Anchoring a helical minibinder on a greasy strip edged with charge

A protein surface that mixes oily patches with charged side chains asks two things of a binder at once. The nonpolar part must be covered by side chains of suitable size and shape, while the charges around it need partners of opposite sign, or at least no like charge pressed against them. The target here, transcription elongation factor GreAB from Lentisphaerota bacterium, poses that problem. Its relatives help stalled RNA polymerase resume transcription. The binder is a small helical protein of 94 residues. Both the complexes and the binding outcomes described here were computed from models; none was measured in a laboratory.

Target sequence: MAEILISREDCLRIEKAIAEQRSRHAGRDRDDLVRLEGELNRAKKVAVEDLSADVVALDREVTMIDLEDNSEETYRLVLPGQADVSRLRISVLAPIGAALLGYREGDQVEWPVPGGLRRLRIKRVTRPTVSAVGEGG
Starting binder sequence: MEERELEREEREFVEGLEKLLGKRFMDFVYDFVFFFKYYARKYKKLPEHERRRFLEEMEKAIFEYLKNYFNIDDEEEAKKIVEEIMKIFKKLLR

Predicted complex (target, then binder):
């Protein structure tokens, strides 16, 4: 599998979040979180300012195209404590968030859903602006 | 506007799921929101005579998904969750 890209700071934060979720849930680890941990261990780690603008990462918005019906959805990836579904802020540990992290514009990912697999293409990644008070949208 | 009406009903759906799933399965609530947007679009394009079968197949698929990915061993619990999910989904279809 291709190596994902991540900043060193985000890698540590996400590994901590995985450990915290594991300690709260006594059951079997989710296969996708085990896989994500492995990807993080193998990931190419860079300084945040060196992370390519087209990589899905924390605090970035990702626009995806569903390849079956060409519908588009846009989400912002965040840590679990910041998740807010009504504002389309999804936890990086949600199954769809874990599937997207570290991939780039143009990549296809598969997302298991009820009734099968969904194939998504990453259309666009948008980095946050520094203007917190005047955010668009 | 269409997007805003779905967002309101979508919020009710999220709140219902949070009450049923939030301590164990909150991560999956996000996936269900987006899964349901896809299925609502597909349902609306179906001829009327295929819609009931589609809902029945969807209900079965969700039940299996809960058992396989949420490891819910209690079938009564799984049935209740699927029933609540389907009630909320049917409101989105009006």
């Amino acid at each position: 599998m291709a190596e994902i890209l991540i900043s060193r700071e985000d890698c540590l934060r996400i590994e901590k979040a995985i450990a915290e979720q594991r300690s709260r849930h006594a059951g079997r680890d989710r296969d996708d979180l085990v896989r994500l941990e492995g990807e993080l261990n193998r990931a190419k780690k860079v300084a945040v300012e060196d992370l390519s603008a087209d990589v899905v990462a924390l605090d970035r918005e990702v626009t995806m195209i569903d390849l079956e019906d060409n519908s588009e959805e846009t989400y912002r990836l965040v840590l679990p404590g910041q998740a807010d579904v009504s504002r389309l802020r999804i936890s990086v540990l949600a199954p769809i968030g874990a599937a997207l992290l570290g991939y780039r514009e143009g990549d296809q990912v598969e997302w298991p859903v009820p009734g099968g697999l969904r194939r998504l293409r990453i259309k666009r990644v948008t980095r946050p602006t520094v203007s917190a008070v005047g955010e668009g949208g | 506007m269409e997007e805003r009406e779905l967002e309101r009903e979508e919020r009710e759906f999220v709140e219902g799921l949070e009450k049923l799933l939030g301590k164990r399965f909150m991560d999956f609530v996000y996936d269900f929101v987006f899964f349901f947007k896809y299925y609502a679009r597909k349902y609306k394009k179906l001829p009327e005579h295929e819609r009931r079968r589609f809902l029945e197949e969807m209900e079965k698929a969700i039940f299996e998904y809960l058992k396989n990915y949420f490891n819910i061993d209690d079938e009564e619990e799984a049935k209740k969750i699927v029933e609540e999910i389907m009630k909320i989904f049917k409101k989105l279809l009006r």

In the starting model, the binder's second helix lay along the target's nonpolar strip, formed by Val85, Ile90, Pro95, Trp111, Val113 and Pro114. Binder Tyr30, Asp31, Phe34 and Phe35 all faced it. Around the strip stood the target's charged residues, including Arg28, Arg30, Glu68, Glu73 and Arg118. The binder's third helix added Tyr65, against target Val113 and Pro114. Each variant below was compared with the working design, the best version so far.

The first variant combined tyrosine 30 to histidine with phenylalanine 35 to tyrosine, both in the second helix. It came out level with the working design in the prediction, and neither replacement was kept. Tyr30 had packed against target Ala83, Val85, Ile90 and Ala94; His30 kept most of that and touched Ser91. Tyr35 still covered target Val113 and Pro114, as Phe35 had. Both new side chains are aromatic rings, which may be why so little changed, although binder Phe28 lost its contacts with target Arg30 and Pro95.

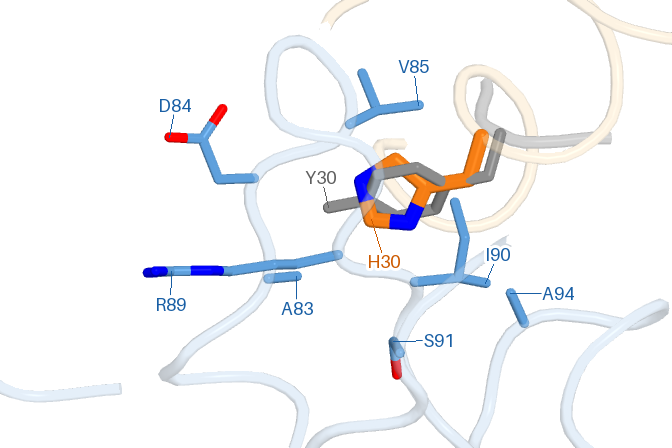
Tyrosine 30 to histidine, with the old side chain gray, the new one orange and the target's Val85, Ile90, Ser91 and Ala94 among the residues in blue. These views use one predicted model apiece and draw its polar contacts as dashes; the text follows the consensus of the predictions, so the two can differ.

Next came tyrosine 38 to tryptophan, in the second helix, with asparagine 71 to tyrosine, in the loop after the third. Predicted affinity was about the same, so the working design stood. Trp38 kept the contact with target Arg118 but gave up Tyr38's hydrogen bond to target Glu68. Tyr71 gained packing on target His25, Arg28 and Arg30, yet binder Asp27 lost its salt bridge with Arg30. These gains and losses may have offset each other.

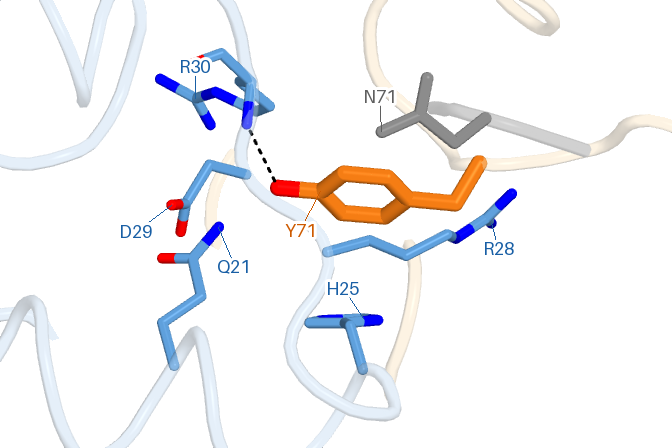
Asparagine 71 to tyrosine, with the old binder laid onto the new pose, beside the target's His25, Arg28 and Arg30.

Another variant paired aspartate 27 to glutamate with phenylalanine 28 to serine, near the start of the second helix. The prediction put it level, and the working design was unchanged. Asp27 had bonded to target Gln21 and Arg30; Glu27 instead lay against target Pro80 and Ser91. Ser28 lost Phe28's contacts with target Arg30 and Pro95, as expected of a small polar side chain. That these losses cost nothing overall suggests that this end of the helix is forgiving.

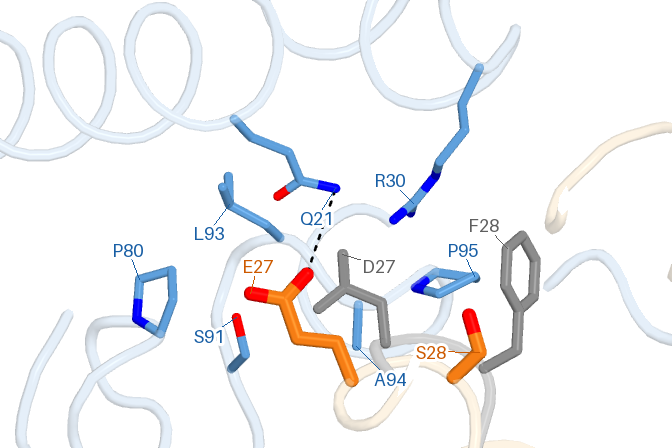
Aspartate 27 to glutamate and phenylalanine 28 to serine, near the target's Gln21, Arg30, Pro80 and Pro95.

Valine 33 to aspartate and lysine 37 to glutamate were then made together, in the middle of the second helix. This variant came out behind in the prediction and was set aside. Val33 had lightly touched target Val85, and Lys37 had formed a salt bridge with target Glu73. Neither new side chain could be placed reliably in the model. A likely reason is charge: one replacement put an acid beside a nonpolar residue, the other an acid where Glu73 had met a base.

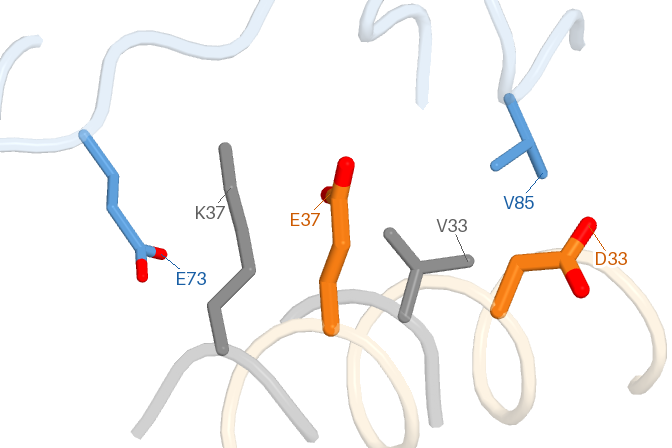
Lysine 37 to glutamate and valine 33 to aspartate, with the target's Glu73 and Val85.

Phenylalanine 35 to tyrosine returned, now with tyrosine 39 to tryptophan, also in the second helix. Computed affinity held steady, and the working design was retained. Tyr35 reached target Trp111 as well as Val113 and Pro114. Trp39 kept the hydrogen bond to the backbone of target Pro114 and also packed on that residue. Binder Arg41 lost its hydrogen bond to target Ser71, however, and Tyr65 its contact with Val113. Large aromatic side chains seem to be accepted at both positions.

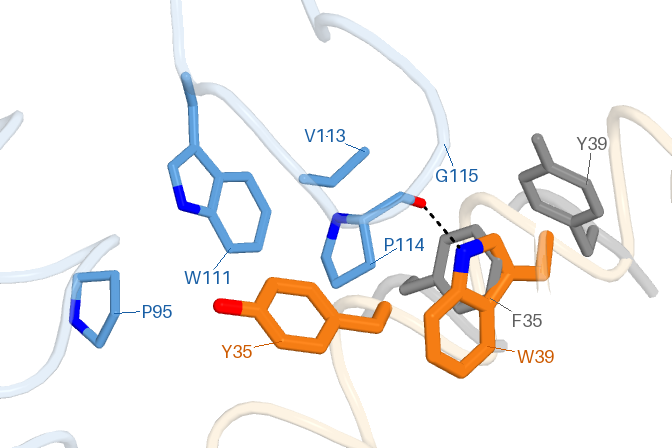
Phenylalanine 35 to tyrosine and tyrosine 39 to tryptophan, around the target's Trp111, Val113 and Pro114.

The variant with aspartate 31 to alanine, in the second helix, and tyrosine 65 to histidine, in the third, was expected to reduce affinity and was not adopted. Asp31 had hydrogen-bonded to target Trp111 and to the backbone of Ile96, while packing on Pro95. Tyr65 had covered target Val113 and Pro114. The model held neither new side chain in a dependable position. Alanine has no polar group to replace Asp31's hydrogen bonds, which may account for part of the loss, but the two effects cannot be separated.

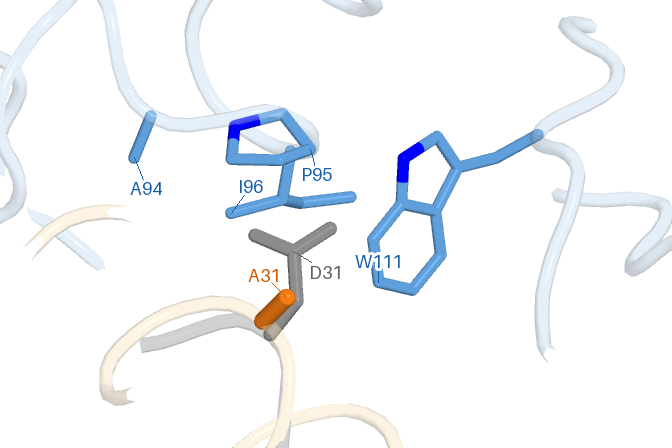
Aspartate 31 to alanine, facing the target's Pro95, Ile96 and Trp111.

With phenylalanine 35 to tyrosine and tyrosine 38 to tryptophan combined, the prediction showed no real change, and neither was carried forward. Tyr35 again touched target Trp111, Val113 and Pro114. Trp38 exchanged the hydrogen bond with target Glu68 for one with Asp66, and packed on Val113 and Arg118. In return, the salt bridges from binder Asp27 to Arg30 and from Lys37 to Glu73 disappeared, as did Asp31's hydrogen bond to Trp111. Added aromatic contact may have been balanced by lost polar contact.

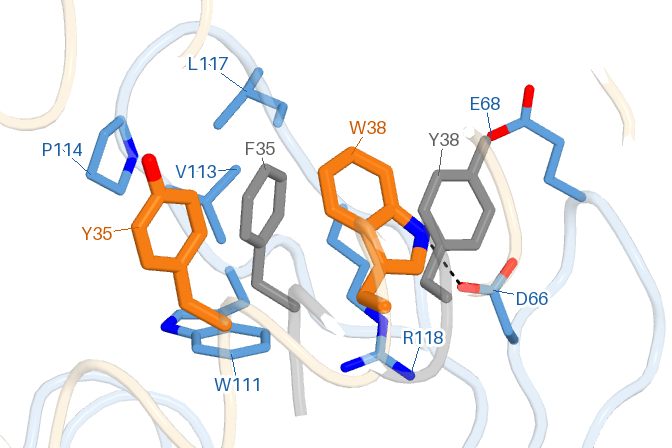
Tyrosine 38 to tryptophan and phenylalanine 35 to tyrosine, near the target's Asp66, Trp111, Val113 and Arg118.

Tyrosine 30 to alanine was tested with phenylalanine 32 to tyrosine, both in the second helix. The pair was predicted to bind about as well as the working design, which therefore stayed in place. Ala30 kept only the contact with target Ile90, as its small size would suggest. Tyr32 made no lasting contact, where Phe32 had only grazed target Pro114. Binder Asp27 also lost its bonds to Gln21 and Arg30. The contacts alone would suggest a penalty, and they do not explain why none appeared.

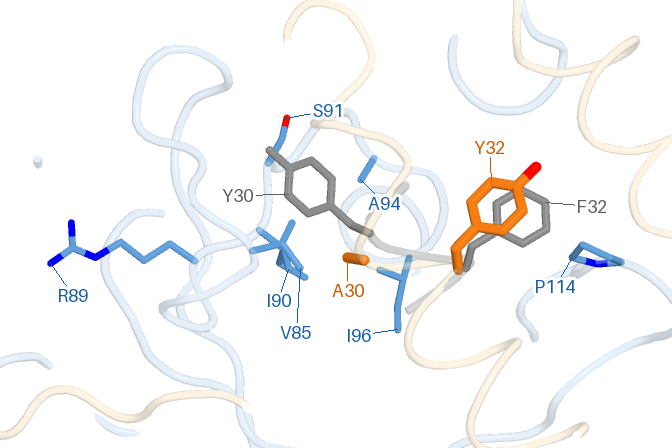
Tyrosine 30 to alanine and phenylalanine 32 to tyrosine, with the target's Val85, Ile90 and Pro114 among the residues drawn.

In the following variant, phenylalanine 28 became leucine and phenylalanine 35 became methionine. It came out even in the prediction, leaving the working design as it was. Leu28 lost contact with target Arg30 and Pro95. Met35 packed on target Trp111, Val113 and Pro114, and binder Val33 moved against Val85. Methionine is long and nonpolar, so it may fill Phe35's place well enough.

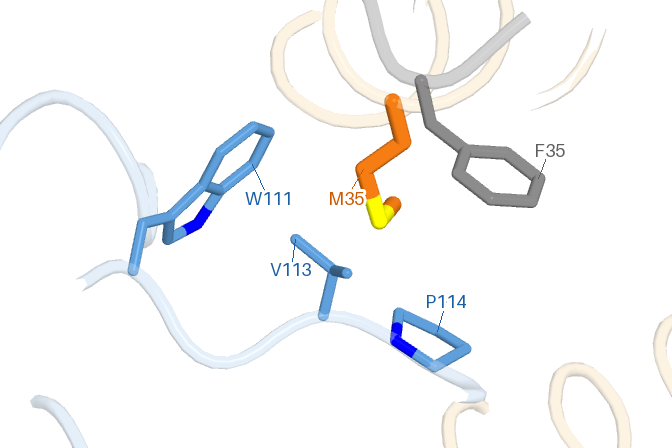
Phenylalanine 35 to methionine, against the target's Trp111, Val113 and Pro114.

Tyrosine 30 to proline and tyrosine 38 to lysine were the next replacements in the second helix. This variant came out far ahead in the prediction, and both became part of the working design. Pro30 packed on target Val85, Ile90 and Trp111. Lys38 had no steady partner, so Tyr38's contacts with Glu68 and Arg118 were gone. Elsewhere, binder Arg11 reached target Ser86, Phe34 reached Val113, and Asp73 formed a salt bridge with Arg28, while Arg41 lost its bonds to Ser71 and Glu73. The new salt bridge may have helped, but the contacts do not account for so large a gain, nor show which replacement drove it.

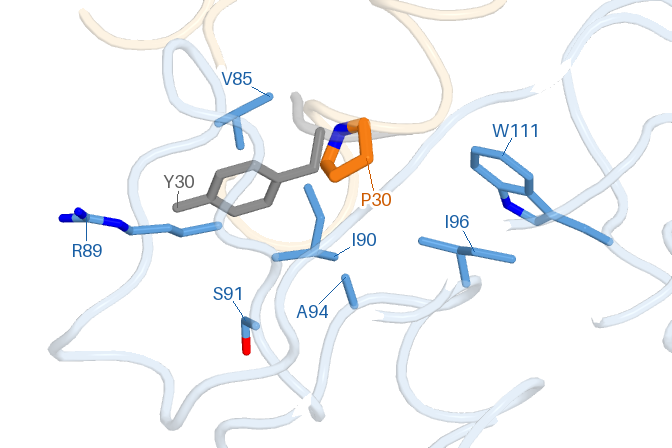
Tyrosine 30 to proline, beside the target's Val85, Ile90 and Trp111.

To this design were added phenylalanine 25 to tyrosine, in the loop before the second helix, and phenylalanine 70 to valine, at the end of the third. The variant was expected to enhance affinity, and both replacements were carried forward. None of the four side chains, old or new, held a steady contact with the target. The one gain was binder Asn71 packing on target Arg28. Any benefit was therefore probably indirect, and the contacts do not reveal its source.

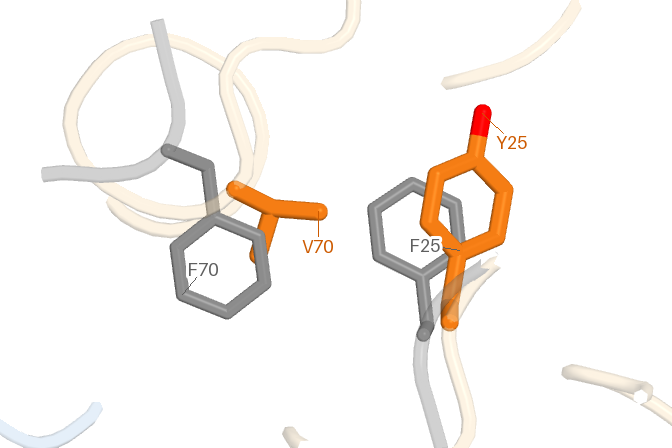
Phenylalanine 70 to valine and phenylalanine 25 to tyrosine, with no target residue close enough to be drawn.

Phenylalanine 32 to valine and phenylalanine 35 to valine shortened two side chains in the second helix. Together they came out behind in the prediction and were dropped. In the working design both phenylalanines packed on target Pro114; Val35 still did, but Val32 did not. The binder's first loop also lost its salt bridges, Glu3 with target Arg89 and Arg4 with Glu61, while binder Glu18 came near Asp84, a like charge. Valine's smaller size probably left the nonpolar surface less well covered.

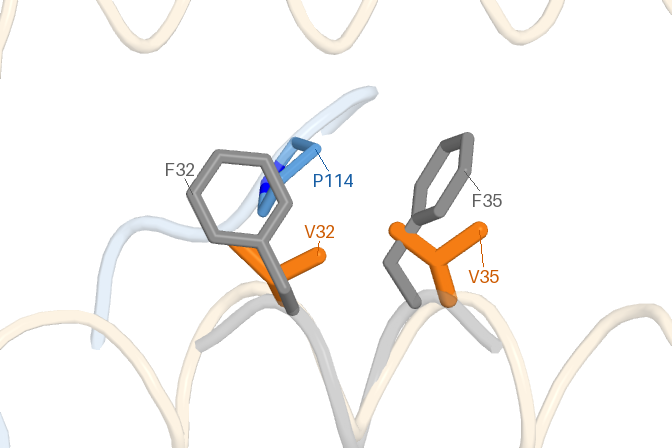
Phenylalanine 35 to valine and phenylalanine 32 to valine, near the target's Pro114.

A further variant joined arginine 4 to glycine, in the first loop, with asparagine 71 to lysine, in the loop after the third helix. It was predicted to bind less well, and the working design was kept. Arg4 had formed a salt bridge with target Glu61 and packed on Thr74; Gly4 only brushed Ser86, Arg87 and Leu88. Lys71 found a salt bridge with the target's Asp31, but binder Glu3 lost its own with Arg89. Glycine has no side chain to pair with Glu61, which plausibly contributed.

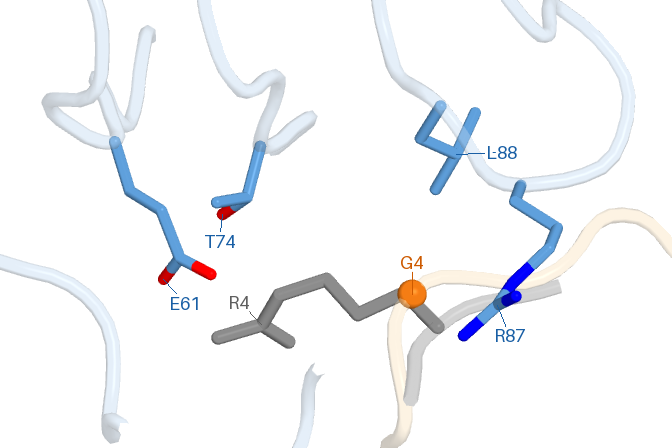
Arginine 4 to glycine, by the target's Glu61, Thr74, Arg87 and Leu88.

Arginine 11 to lysine, in the first helix, and phenylalanine 34 to tyrosine, in the second, left the prediction essentially unmoved, so neither was adopted. Lys11 touched target Ser86 more lightly than Arg11 had. Tyr34 packed on target Val113 and Arg118 just as Phe34 did. Both replacements were conservative, one keeping the positive charge and the other the aromatic ring, which fits the flat result.

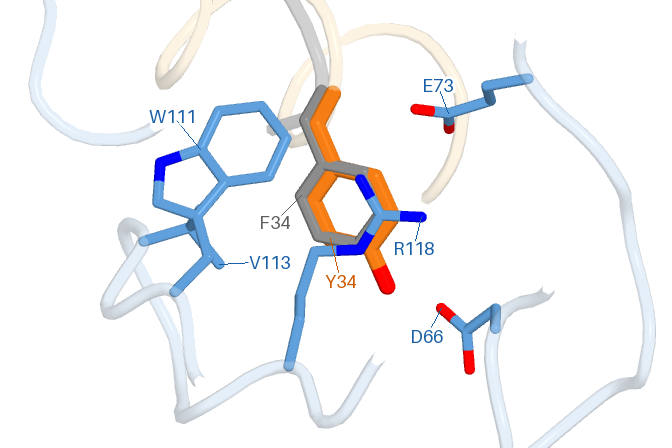
Phenylalanine 34 to tyrosine, with the target's Trp111, Val113 and Arg118 among the residues drawn.

Arginine 24 to glutamate, in the loop before the second helix, was paired with arginine 51 to glutamine, in the third. Their predicted effect was negligible, and the working design remained. Neither arginine had a steady contact with the target. Glu24 came to rest on target His25, while Gln51 touched nothing. Both positions appear to lie outside the part of the interface that matters most.

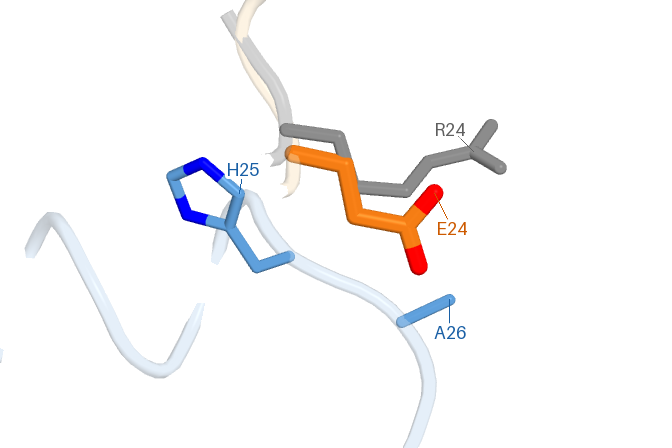
Arginine 24 to glutamate, close to the target's His25 and Ala26.

Phenylalanine 34 to tyrosine was tried again, this time with tyrosine 65 to isoleucine in the third helix. The variant came out far behind in the prediction and was rejected. Tyr34 kept its contacts with target Val113 and Arg118, but Ile65 held only Pro114, losing Val113. The binder also shifted on the target, breaking the salt bridges of Glu3 with Arg89 and Arg4 with Glu61. Since Tyr34 had been harmless beside Lys11, suspicion falls on Ile65, which lacks tyrosine's aromatic ring.

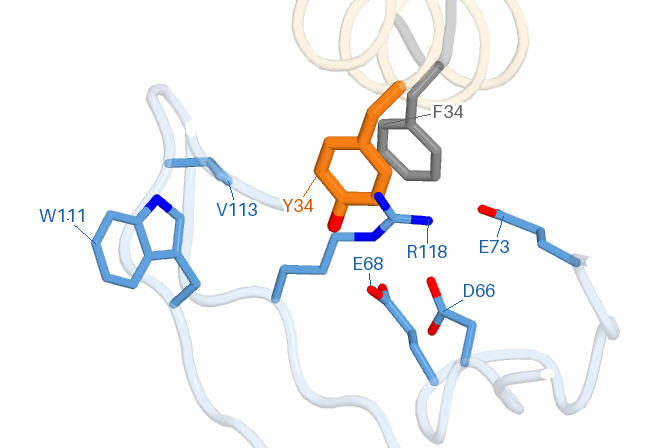
Phenylalanine 34 to tyrosine, around the target's Glu73, Trp111, Val113 and Arg118.

Lysine 37 to asparagine, in the second helix, and alanine 61 to aspartate, in the third, were combined next. The result was a lower predicted affinity, and the working design did not change. Lys37 had been only lightly in touch with target Glu73, and Asn37 lost even that. Asp61 packed on target Gly115, where Ala61 had just met Pro114 and Gly115. Removing a positive charge near Glu73 may have hurt, though Asp61 could equally be to blame.

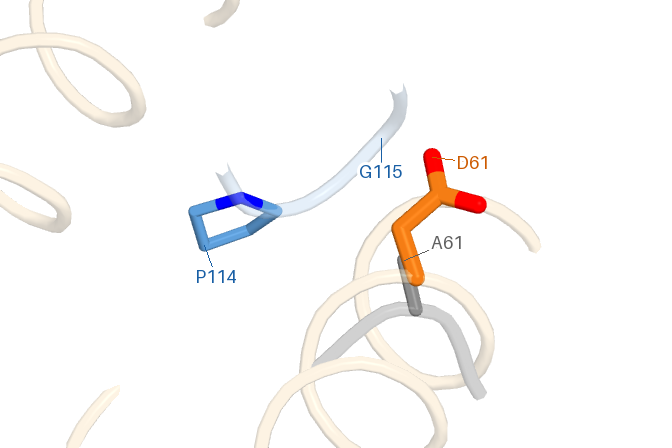
Alanine 61 to aspartate, at the target's Pro114 and Gly115.

Valine 29 to leucine and valine 33 to methionine enlarged two nonpolar side chains of the second helix. This variant, too, came out behind in the prediction and was not kept. Leu29 packed on target Val85 as Val29 had, and Met33 gained contact with Tyr75 and Val85. Binder Leu6, however, lost its hold on Val85. The larger side chains may have crowded it out, so that more contact at one point did not mean a better fit overall.

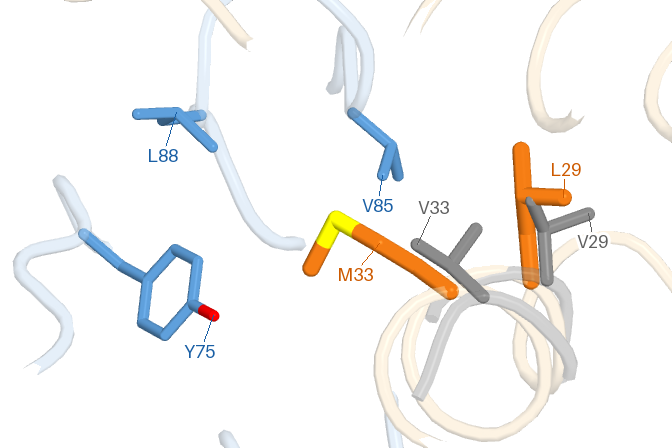
Valine 33 to methionine and valine 29 to leucine, near the target's Tyr75, Val85 and Leu88.

The best design overall was therefore the starting binder with four replacements: tyrosine 30 to proline, tyrosine 38 to lysine, phenylalanine 25 to tyrosine and phenylalanine 70 to valine. It came out far ahead of the start in the prediction.

Final binder sequence: MEERELEREEREFVEGLEKLLGKRYMDFVPDFVFFFKKYARKYKKLPEHERRRFLEEMEKAIFEYLKNYVNIDDEEEAKKIVEEIMKIFKKLLR

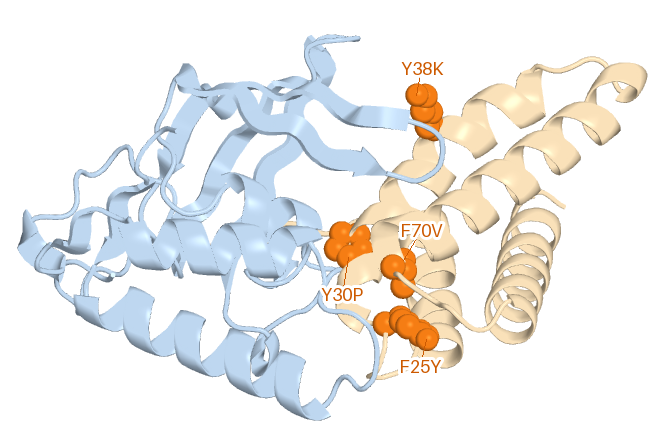
The whole final complex, with the target pale blue, the binder pale orange and the side chains that differ from the start shown as orange spheres.

What the predictions favor for this target is a nonpolar core held in place by charge pairs. At the core, binder positions 32 and 35 face Pro114 and seem to need bulk: tyrosine was tolerated at both and methionine at 35, but paired valines fell behind. Position 34 accepts phenylalanine or tyrosine against Val113 and Arg118. Tyrosine is the safest choice at 65, since histidine and isoleucine each appeared in a losing pair. Valines at 29 and 33 suit the area around Val85, where larger side chains, or an acid at 33, came in variants that lost.

Around that core, Asp31 is worth keeping for its contact with Trp111, and Arg4 for its salt bridge with Glu61. A positive charge at 37 suits the neighborhood of Glu73, and small, uncharged alanine seems the better choice at 61, though all four of these lessons come from paired replacements. Acids at 27 and 73 can meet Arg30 and Arg28, but the bond from 27 was lost several times without a predicted cost. Proline at 30 and lysine at 38 are favored as a pair, their separate shares unknown. The main things to avoid are acids facing Glu73 or Val85, shortened side chains over Pro114, and the loss of the aromatic ring at 65.